A protein surface that mixes greasy and polar groups poses a double problem: a binder has to cover the hydrocarbon while finding partners for any polar atoms it shuts away from water. The surface in this case belonged to a YHS domain-containing protein from Alphaproteobacteria, and the binder was a 94-residue helical miniprotein. Nothing was tested at the bench, so all structures and effects on binding are computed.

Target sequence: MISVLSALVWLSLAAPHAAEAATTERVVMNRFTGLAIEGFDPVAYFVDQSPERGLPDYEASQAGAVWRFRNEGNRASFVAHPEIYGPQFGGYDPIDLARGVTVAGNPRFWLISGQRLYLFSRDDNRDAFAADPERGQREAKSHWPAAEQDLAQ

Starting binder: EPPKSLLDLIKKALTEDEIEELAEDLGMSREELEEKVEKADEEAKKNKDVDPAQHILLTMVLNAAGDGKKSPEEREKQQKNMRDYHQRLEEAMQ

Co-folded model of the target and the binder:
Amino acid sequence: MISVLSALVWLSLAAPHAAEAATTERVVMNRFTGLAIEGFDPVAYFVDQSPERGLPDYEASQAGAVWRFRNEGNRASFVAHPEIYGPQFGGYDPIDLARGVTVAGNPRFWLISGQRLYLFSRDDNRDAFAADPERGQREAKSHWPAAEQDLAQ
Amino acid sequence: EPPKSLLDLIKKALTEDEIEELAEDLGMSREELEEKVEKADEEAKKNKDVDPAQHILLTMVLNAAGDGKKSPEEREKQQKNMRDYHQRLEEAMQ
Repeated sequence: MISVLSALVWLSLAAPHAAEAATTERVVMNRFTGLAIEGFDPVAYFVDQSPERGLPDYEASQAGAVWRFRNEGNRASFVAHPEIYGPQFGGYDPIDLARGVTVAGNPRFWLISGQRLYLFSRDDNRDAFAADPERGQREAKSHWPAAEQDLAQ
Repeated sequence: EPPKSLLDLIKKALTEDEIEELAEDLGMSREELEEKVEKADEEAKKNKDVDPAQHILLTMVLNAAGDGKKSPEEREKQQKNMRDYHQRLEEAMQ
């Protein structure tokens, strides 16, 4: 006879476990620490026009990842509007996405286009995207729903 | 405890005179600066789409307000970035 206590423990563990699996890897992050985009500040790309590392003193949890910021202002702005400052396609390279492959962007290879942040795995992918950003965004966007679903698994 | 809005953060961090100086650095009146901040904050509270360009400008203002320990060189670069960005916004609206 299976004990009622054993069944209740199983149901409790299963529910939280499923929720945790649904939030992983849609954002490029360190799988051990949960740190998004190597701790680079996503707001600094817009306001400093450079890749800047955030500080542990200024953190926020968003979309299943931990984000770091240079200062409280950047943290507050991101928390208020993560859709403005967060890298498009979770920080995965949009050129690789257009080929149907998810490759993590490198925070040092970046571009702001259409007032949105993109990260690239390689410099030549950034240059290719910059040559025709509307096409690159459109082609990456068409692949993103399937890629996002696969990353959630 | 962090502030609940961008306008609250600016007013917590700066005096009235400092807000006026910041607005002058951006090439607008103090009333215009506060109006833009208030509109962006109001739109965010209503869950409407926020104009990214305006919010980015306000974040630059917030950085200028909240970071008093910058070197003179960093302050000069920041002021230049804010002026350049604001000018590009004005030109794009023409």

Each variant was compared with the baseline, the best design up to that point, and every substitution was in the binder. The starting design could not be placed on the target with confidence.

The first variant, P52H/T59Y/N63Q, scored below the baseline. All three substitutions put larger side chains on the binder's fourth helix. Neither design had a reliable pose, so contacts could not explain the difference.

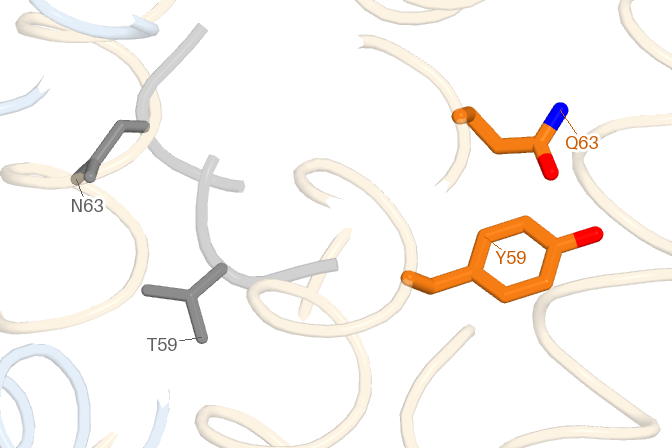
T59Y and N63Q, with the old binder laid onto the new pose and no target residue near enough to draw; close-ups show old side chains in gray, new ones in orange and target residues in blue. Each close-up shows one of several predicted models, with close polar atoms joined by dashes; a bond that most other predictions lack is treated as absent in the text.

A53Q/H55Q was also a poorer predicted binder. It replaced a methyl group and an imidazole ring on the fourth helix with flexible amides, and the placement remained uncertain.

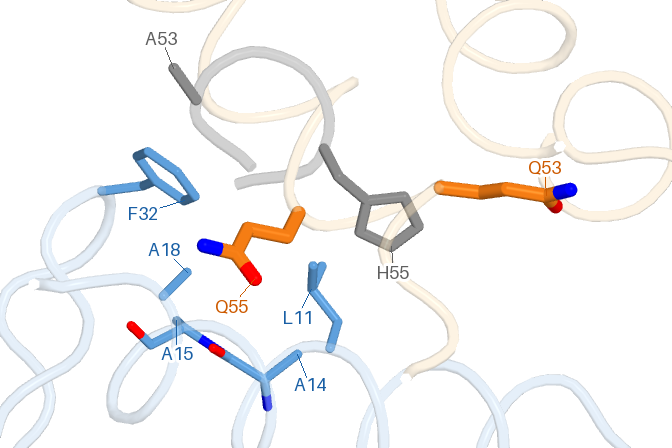
H55Q and A53Q near target Leu11, Ala14, Ala15, Ala18 and Phe32, with the old binder laid onto the new pose.

With A44R, predicted affinity fell. A long, positively charged side chain took the place of alanine in the third helix, again without yielding a pose that could be interpreted.

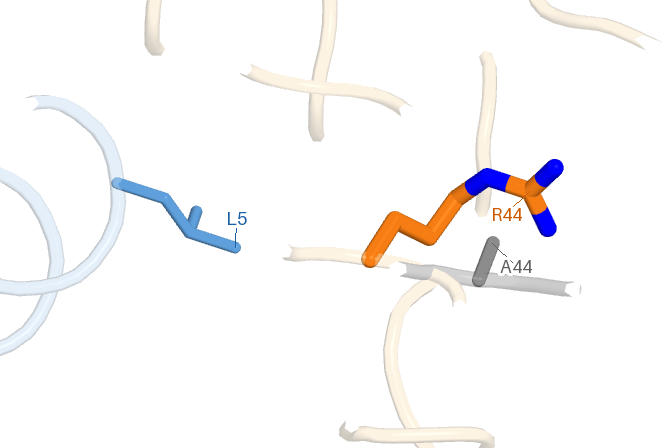
A44R near target Leu5, with the old binder laid onto the new pose.

M60K/R83I raised predicted affinity and became the baseline. The binder now had a credible pose, with Lys60 of the fourth helix resting against target Val47. Lysine can lay its hydrocarbon stem on a nonpolar neighbor while keeping its charge in water, which may suit this spot. Ile83 made no consistent contact, but the two substitutions were not tested apart.

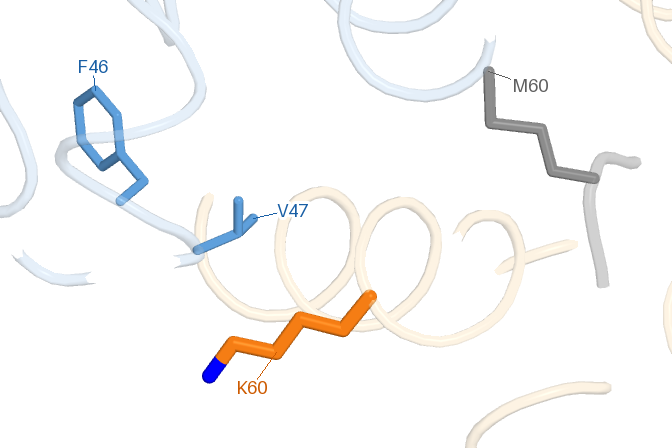
M60K beside target Phe46 and Val47, with the old binder laid onto the new pose.

D51T/H55V was expected to reduce affinity sharply. Binder Asp51, in the loop before the fourth helix, had only grazed target Gln115. Binder His55 had nestled among target Ser77, His81, Ile84 and Tyr85, with hydrogen bonds to Tyr85 that included a backbone interaction. Valine has neither a flat ring nor polar side-chain atoms, so it was the likelier reason that the pose became unreliable.

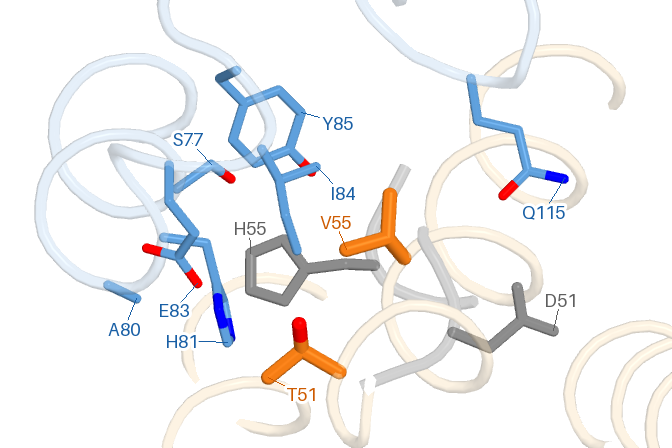
H55V and D51T with target Ser77, His81, Ile84, Tyr85 and Gln115 among the residues drawn.

I56V/L62F/G66Q scored above the baseline and replaced it. On the fourth helix, Val56 kept isoleucine's contacts with target Phe46 and Tyr85, including a backbone hydrogen bond to the latter. Binder Phe62, like the leucine before it, had no steady partner, while Gln66 newly brushed target Glu72 and Gly73. Replacing glycine may have steadied the helix, though no single substitution could take the credit.

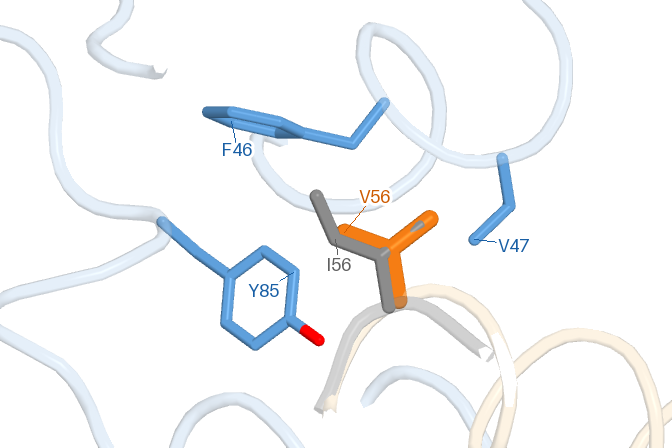
I56V beside target Phe46, Val47 and Tyr85.

Predicted affinity fell steeply with H55V/V56W/H86V, and the model could no longer place the binder reliably. The variant removed the His55 ring, put a bulky indole where valine had fitted against target Phe46 and Tyr85, and replaced binder His86, which had touched target Ala76. Both variants containing Val55 had now lost their pose, suggesting that the histidine mattered, although crowding by tryptophan could have contributed.

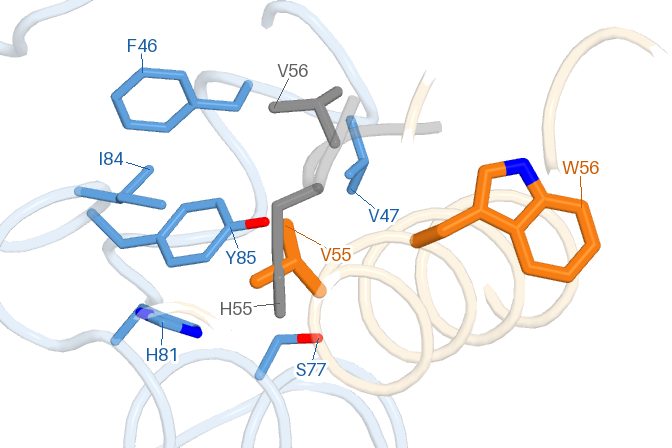
H55V and V56W amid target Phe46, Val47, Ser77, His81, Ile84 and Tyr85, with the variant laid onto the earlier design's pose.

D49N/P72K/M82Q was a better predicted binder and was carried forward. Binder position 49 lay in the loop and the other two in the fourth helix, and none made steady target contact before or after. The pose shifted and binder His86 left target Ala76, but the contacts did not account for the gain.

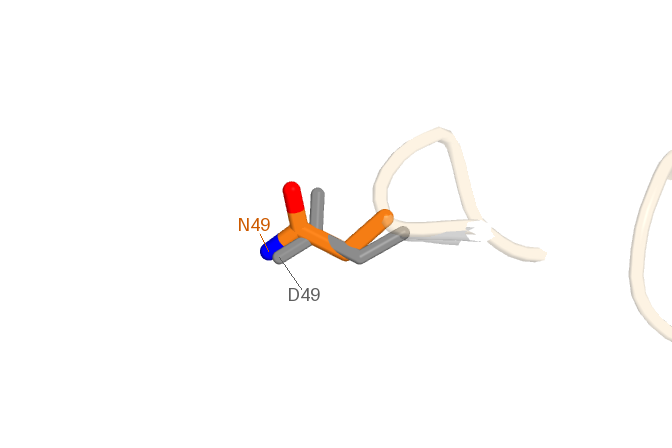
D49N, with no target residue close enough to draw.

S5T/A44S was expected to enhance affinity and became the next baseline. It added a methyl group near the binder's N-terminus and a hydroxyl in the third helix. The pose moved again, yet neither site engaged the target consistently, so the effect was presumably indirect.

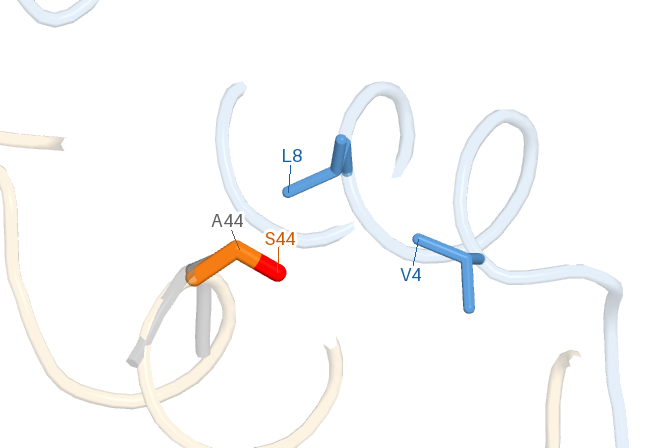
A44S near target Val4 and Leu8, with the old binder laid onto the new pose.

P52Q scored far below the baseline. Binder Pro52, at the start of the fourth helix, had lain against target Ile84 and Gln115. In a shifted pose, glutamine kept those neighbors, reached target Phe46 and formed a hydrogen bond to the backbone of Gln115. The added contacts did not translate into predicted affinity, perhaps because proline's rigid ring had helped set the start of the helix.

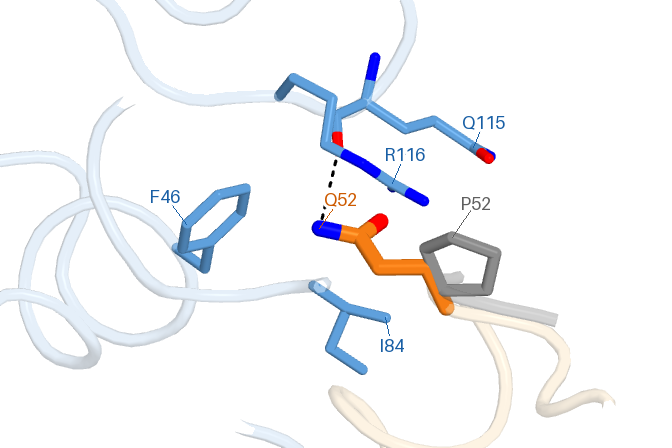
P52Q with target Phe46, Ile84, Gln115 and Arg116.

D41G/K60P/F62I was a much poorer predicted binder, with no dependable pose. Binder Asp41, in the third helix, had made no steady contact, but Lys60 had covered target Val47, and Phe62 had by now settled against target Gly73. Besides changing both contacting residues, the variant put glycine and proline into helices. Proline cannot donate the backbone hydrogen bond needed in mid-helix, so distortion was a plausible cause.

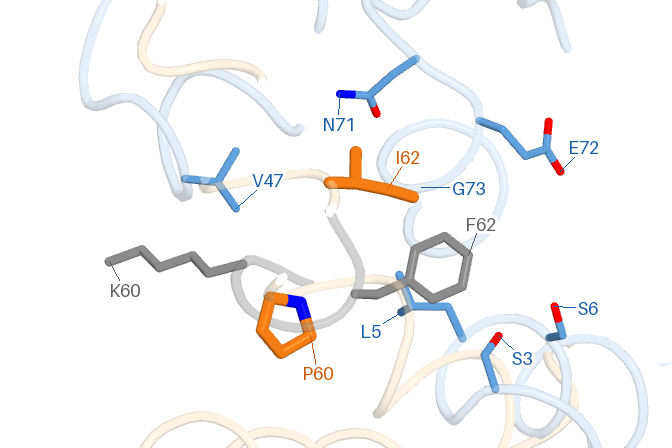
F62I and K60P with target Val47, Asn71, Glu72 and Gly73 among the residues drawn, the variant laid onto the earlier design's pose.

D51L/A53Y brought a large fall in predicted affinity. Both original residues had lightly touched target Gln115; now Leu51 leaned on target Ile84 and Tyr85, and Tyr53 had no steady partner. As the pose shifted, binder Leu9 reached target Glu72 and Ala76, and binder Asp41 hydrogen-bonded to target His81. However, binder Val50 lost His81, and His55 lost both Ile84 and its backbone hydrogen bond to Tyr85. The new contacts seemed a poor trade for the old.

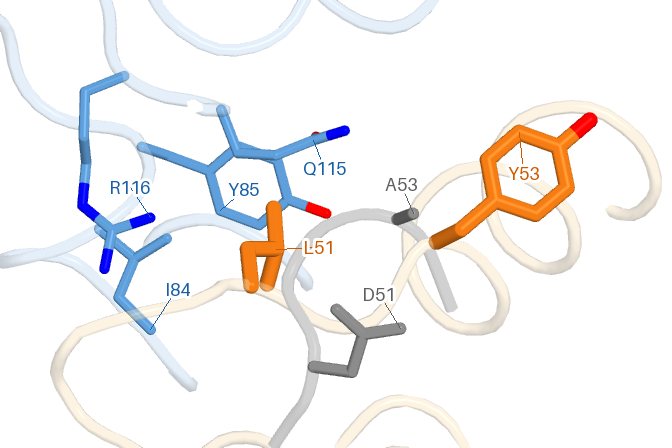
D51L and A53Y with target Ile84, Tyr85, Gln115 and Arg116.

Predicted affinity rose with L6Y, which was kept. Neither leucine nor tyrosine at this position in the first helix held a steady target contact. The pose shifted, but why the larger aromatic side chain helped remained unclear.

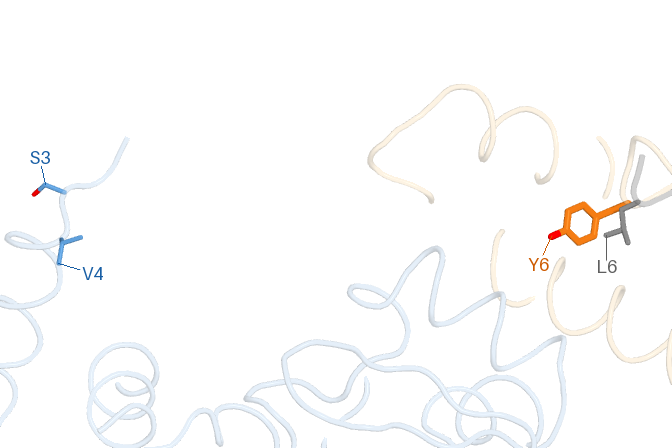
L6Y near target Ser3 and Val4.

A53Y on its own scored below the new baseline. Near the start of the fourth helix, alanine's glancing contact with target Gln115 gave way to a backbone hydrogen bond with that residue. The bond apparently did not compensate for the cost of accommodating a large ring.

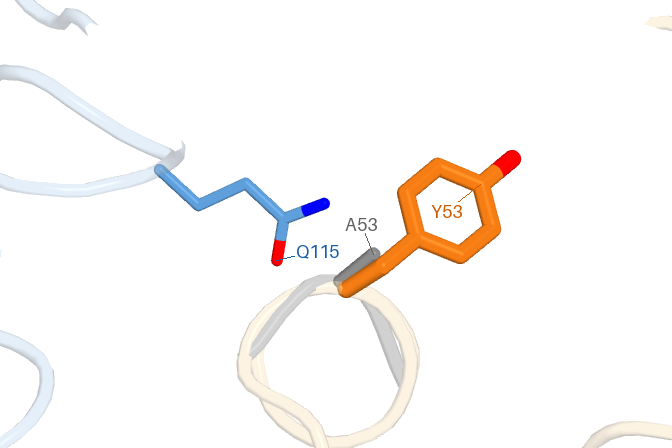
A53Y beside target Gln115.

N47D/L57A was expected to reduce affinity greatly. Neither binder position, one in the loop and one in the fourth helix, had steady target contacts in either form. Shortening Leu57 may have loosened the binder's own core, or the new negative charge may have been unfavorable, but the contacts could not say.

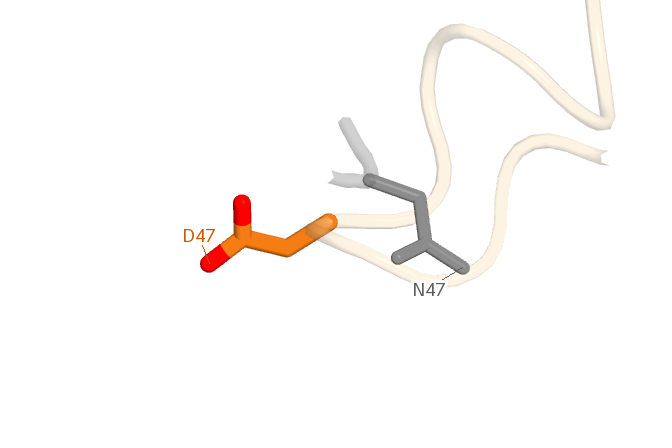
N47D, with the old binder laid onto the new pose and no target residue close enough to draw.

V50A/K60G/F62V scored far lower than the baseline. It trimmed the binder's loop residue Val50, which had covered target His81 and Ile84, along with the side chains meeting target Val47 and Gly73. The pose became uncertain, as might follow from removing so much nonpolar surface at once.

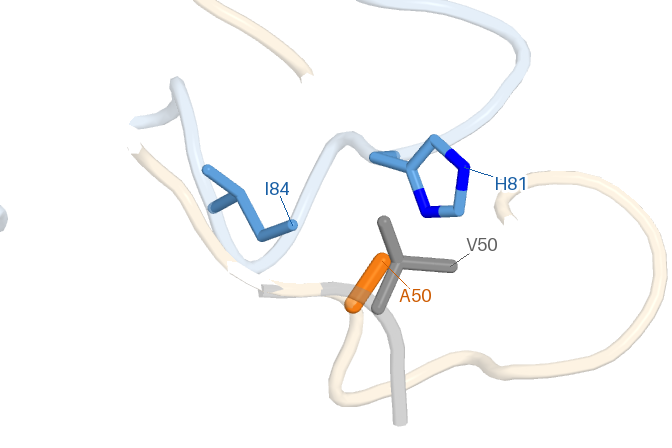
V50A beside target His81 and Ile84.

With V50S/A53Y/Q79I, predicted affinity dropped heavily. Small, polar Ser50 gave up valine's hold on target His81 and Ile84, Tyr53 only skimmed target Gln115, and binder position 79 stayed out of steady contact. Binder His55 gained a hydrogen bond to target His81 but lost its packing with Ser77 and Tyr85 and a hydrogen bond to Tyr85. Val50 may therefore have helped position His55, although Tyr53 had been unfavorable by itself.

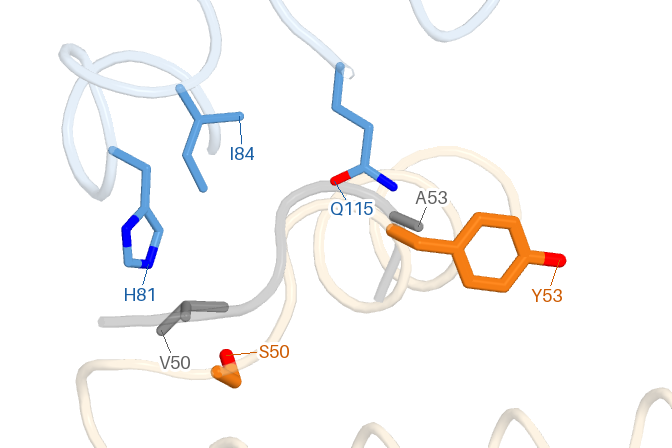
V50S and A53Y with target His81, Ile84 and Gln115.

A13G/V56I/K60M was a far poorer predicted binder. Met60 still touched target Val47, and Ile56 still met target Phe46 and Tyr85, but the backbone hydrogen bond to Tyr85 disappeared. Isoleucine had supported that bond in an earlier baseline, so its extra carbon was not a sufficient explanation. Gly13, which made no steady target contact, may also have weakened the first helix.

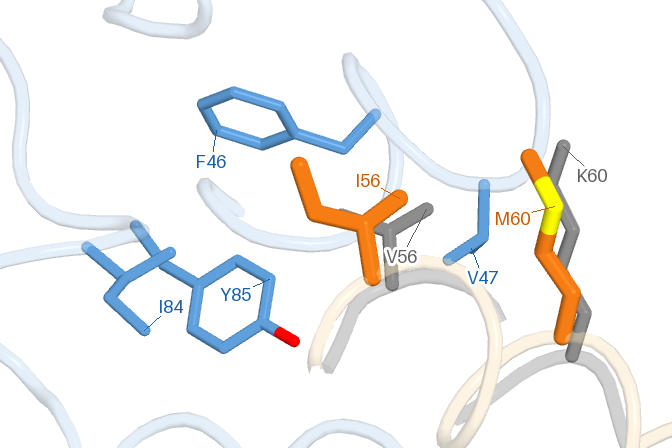
V56I and K60M with target Phe46, Val47, Ile84 and Tyr85.

The best design overall was thus the baseline established by L6Y, carrying S5T/L6Y/A44S/D49N/I56V/M60K/L62F/G66Q/P72K/M82Q/R83I. Its predicted affinity was far above that of the start, and its interface was modelled with confidence.

Final binder: EPPKTYLDLIKKALTEDEIEELAEDLGMSREELEEKVEKADEESKKNKNVDPAQHVLLTKVFNAAQDGKKSKEEREKQQKNQIDYHQRLEEAMQ

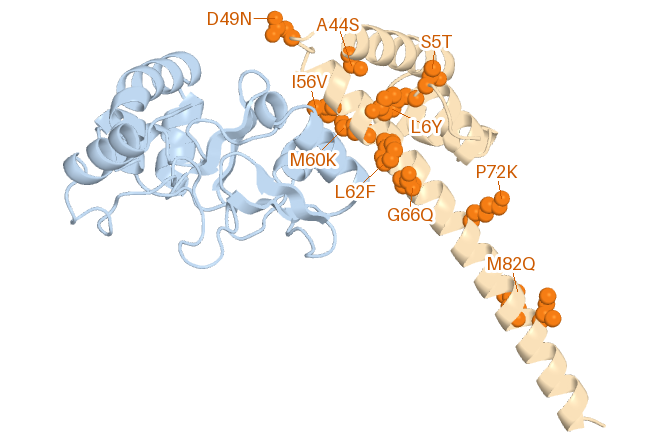
The whole final complex, with the target in pale blue, the binder in pale orange and side chains that differ from the start as orange spheres.

On this target, the predictions favor an interface carried by the binder's fourth helix and the loop leading into it. At its center, His55 offers a polar ring that fits among target Ser77, His81, Ile84 and Tyr85 and hydrogen-bonds to Tyr85. Compact nonpolar binder residues surround it: Val50 on target His81 and Ile84, Pro52 on Ile84 and Gln115, and Val56 on Phe46 and Tyr85.

Farther along, binder Thr59 touches target Val47 and hydrogen-bonds to Ser77 and Tyr85, while the amide of binder Asn63 pairs with target Asn74. The long stem of binder Lys60 covers target Val47, and the ring of Phe62 lies over target Gly73. Most of these preferences are inferred from the pose and from combined substitutions.

The clearest things to avoid, each tested alone, are glutamine at binder position 52 and tyrosine at 53. The predictions also disfavor variants that remove His55, shrink Val50 or put glycine or proline within the helices. Above all, they favor preserving the arrangement around target Ile84 and Tyr85 over adding contacts at its edges.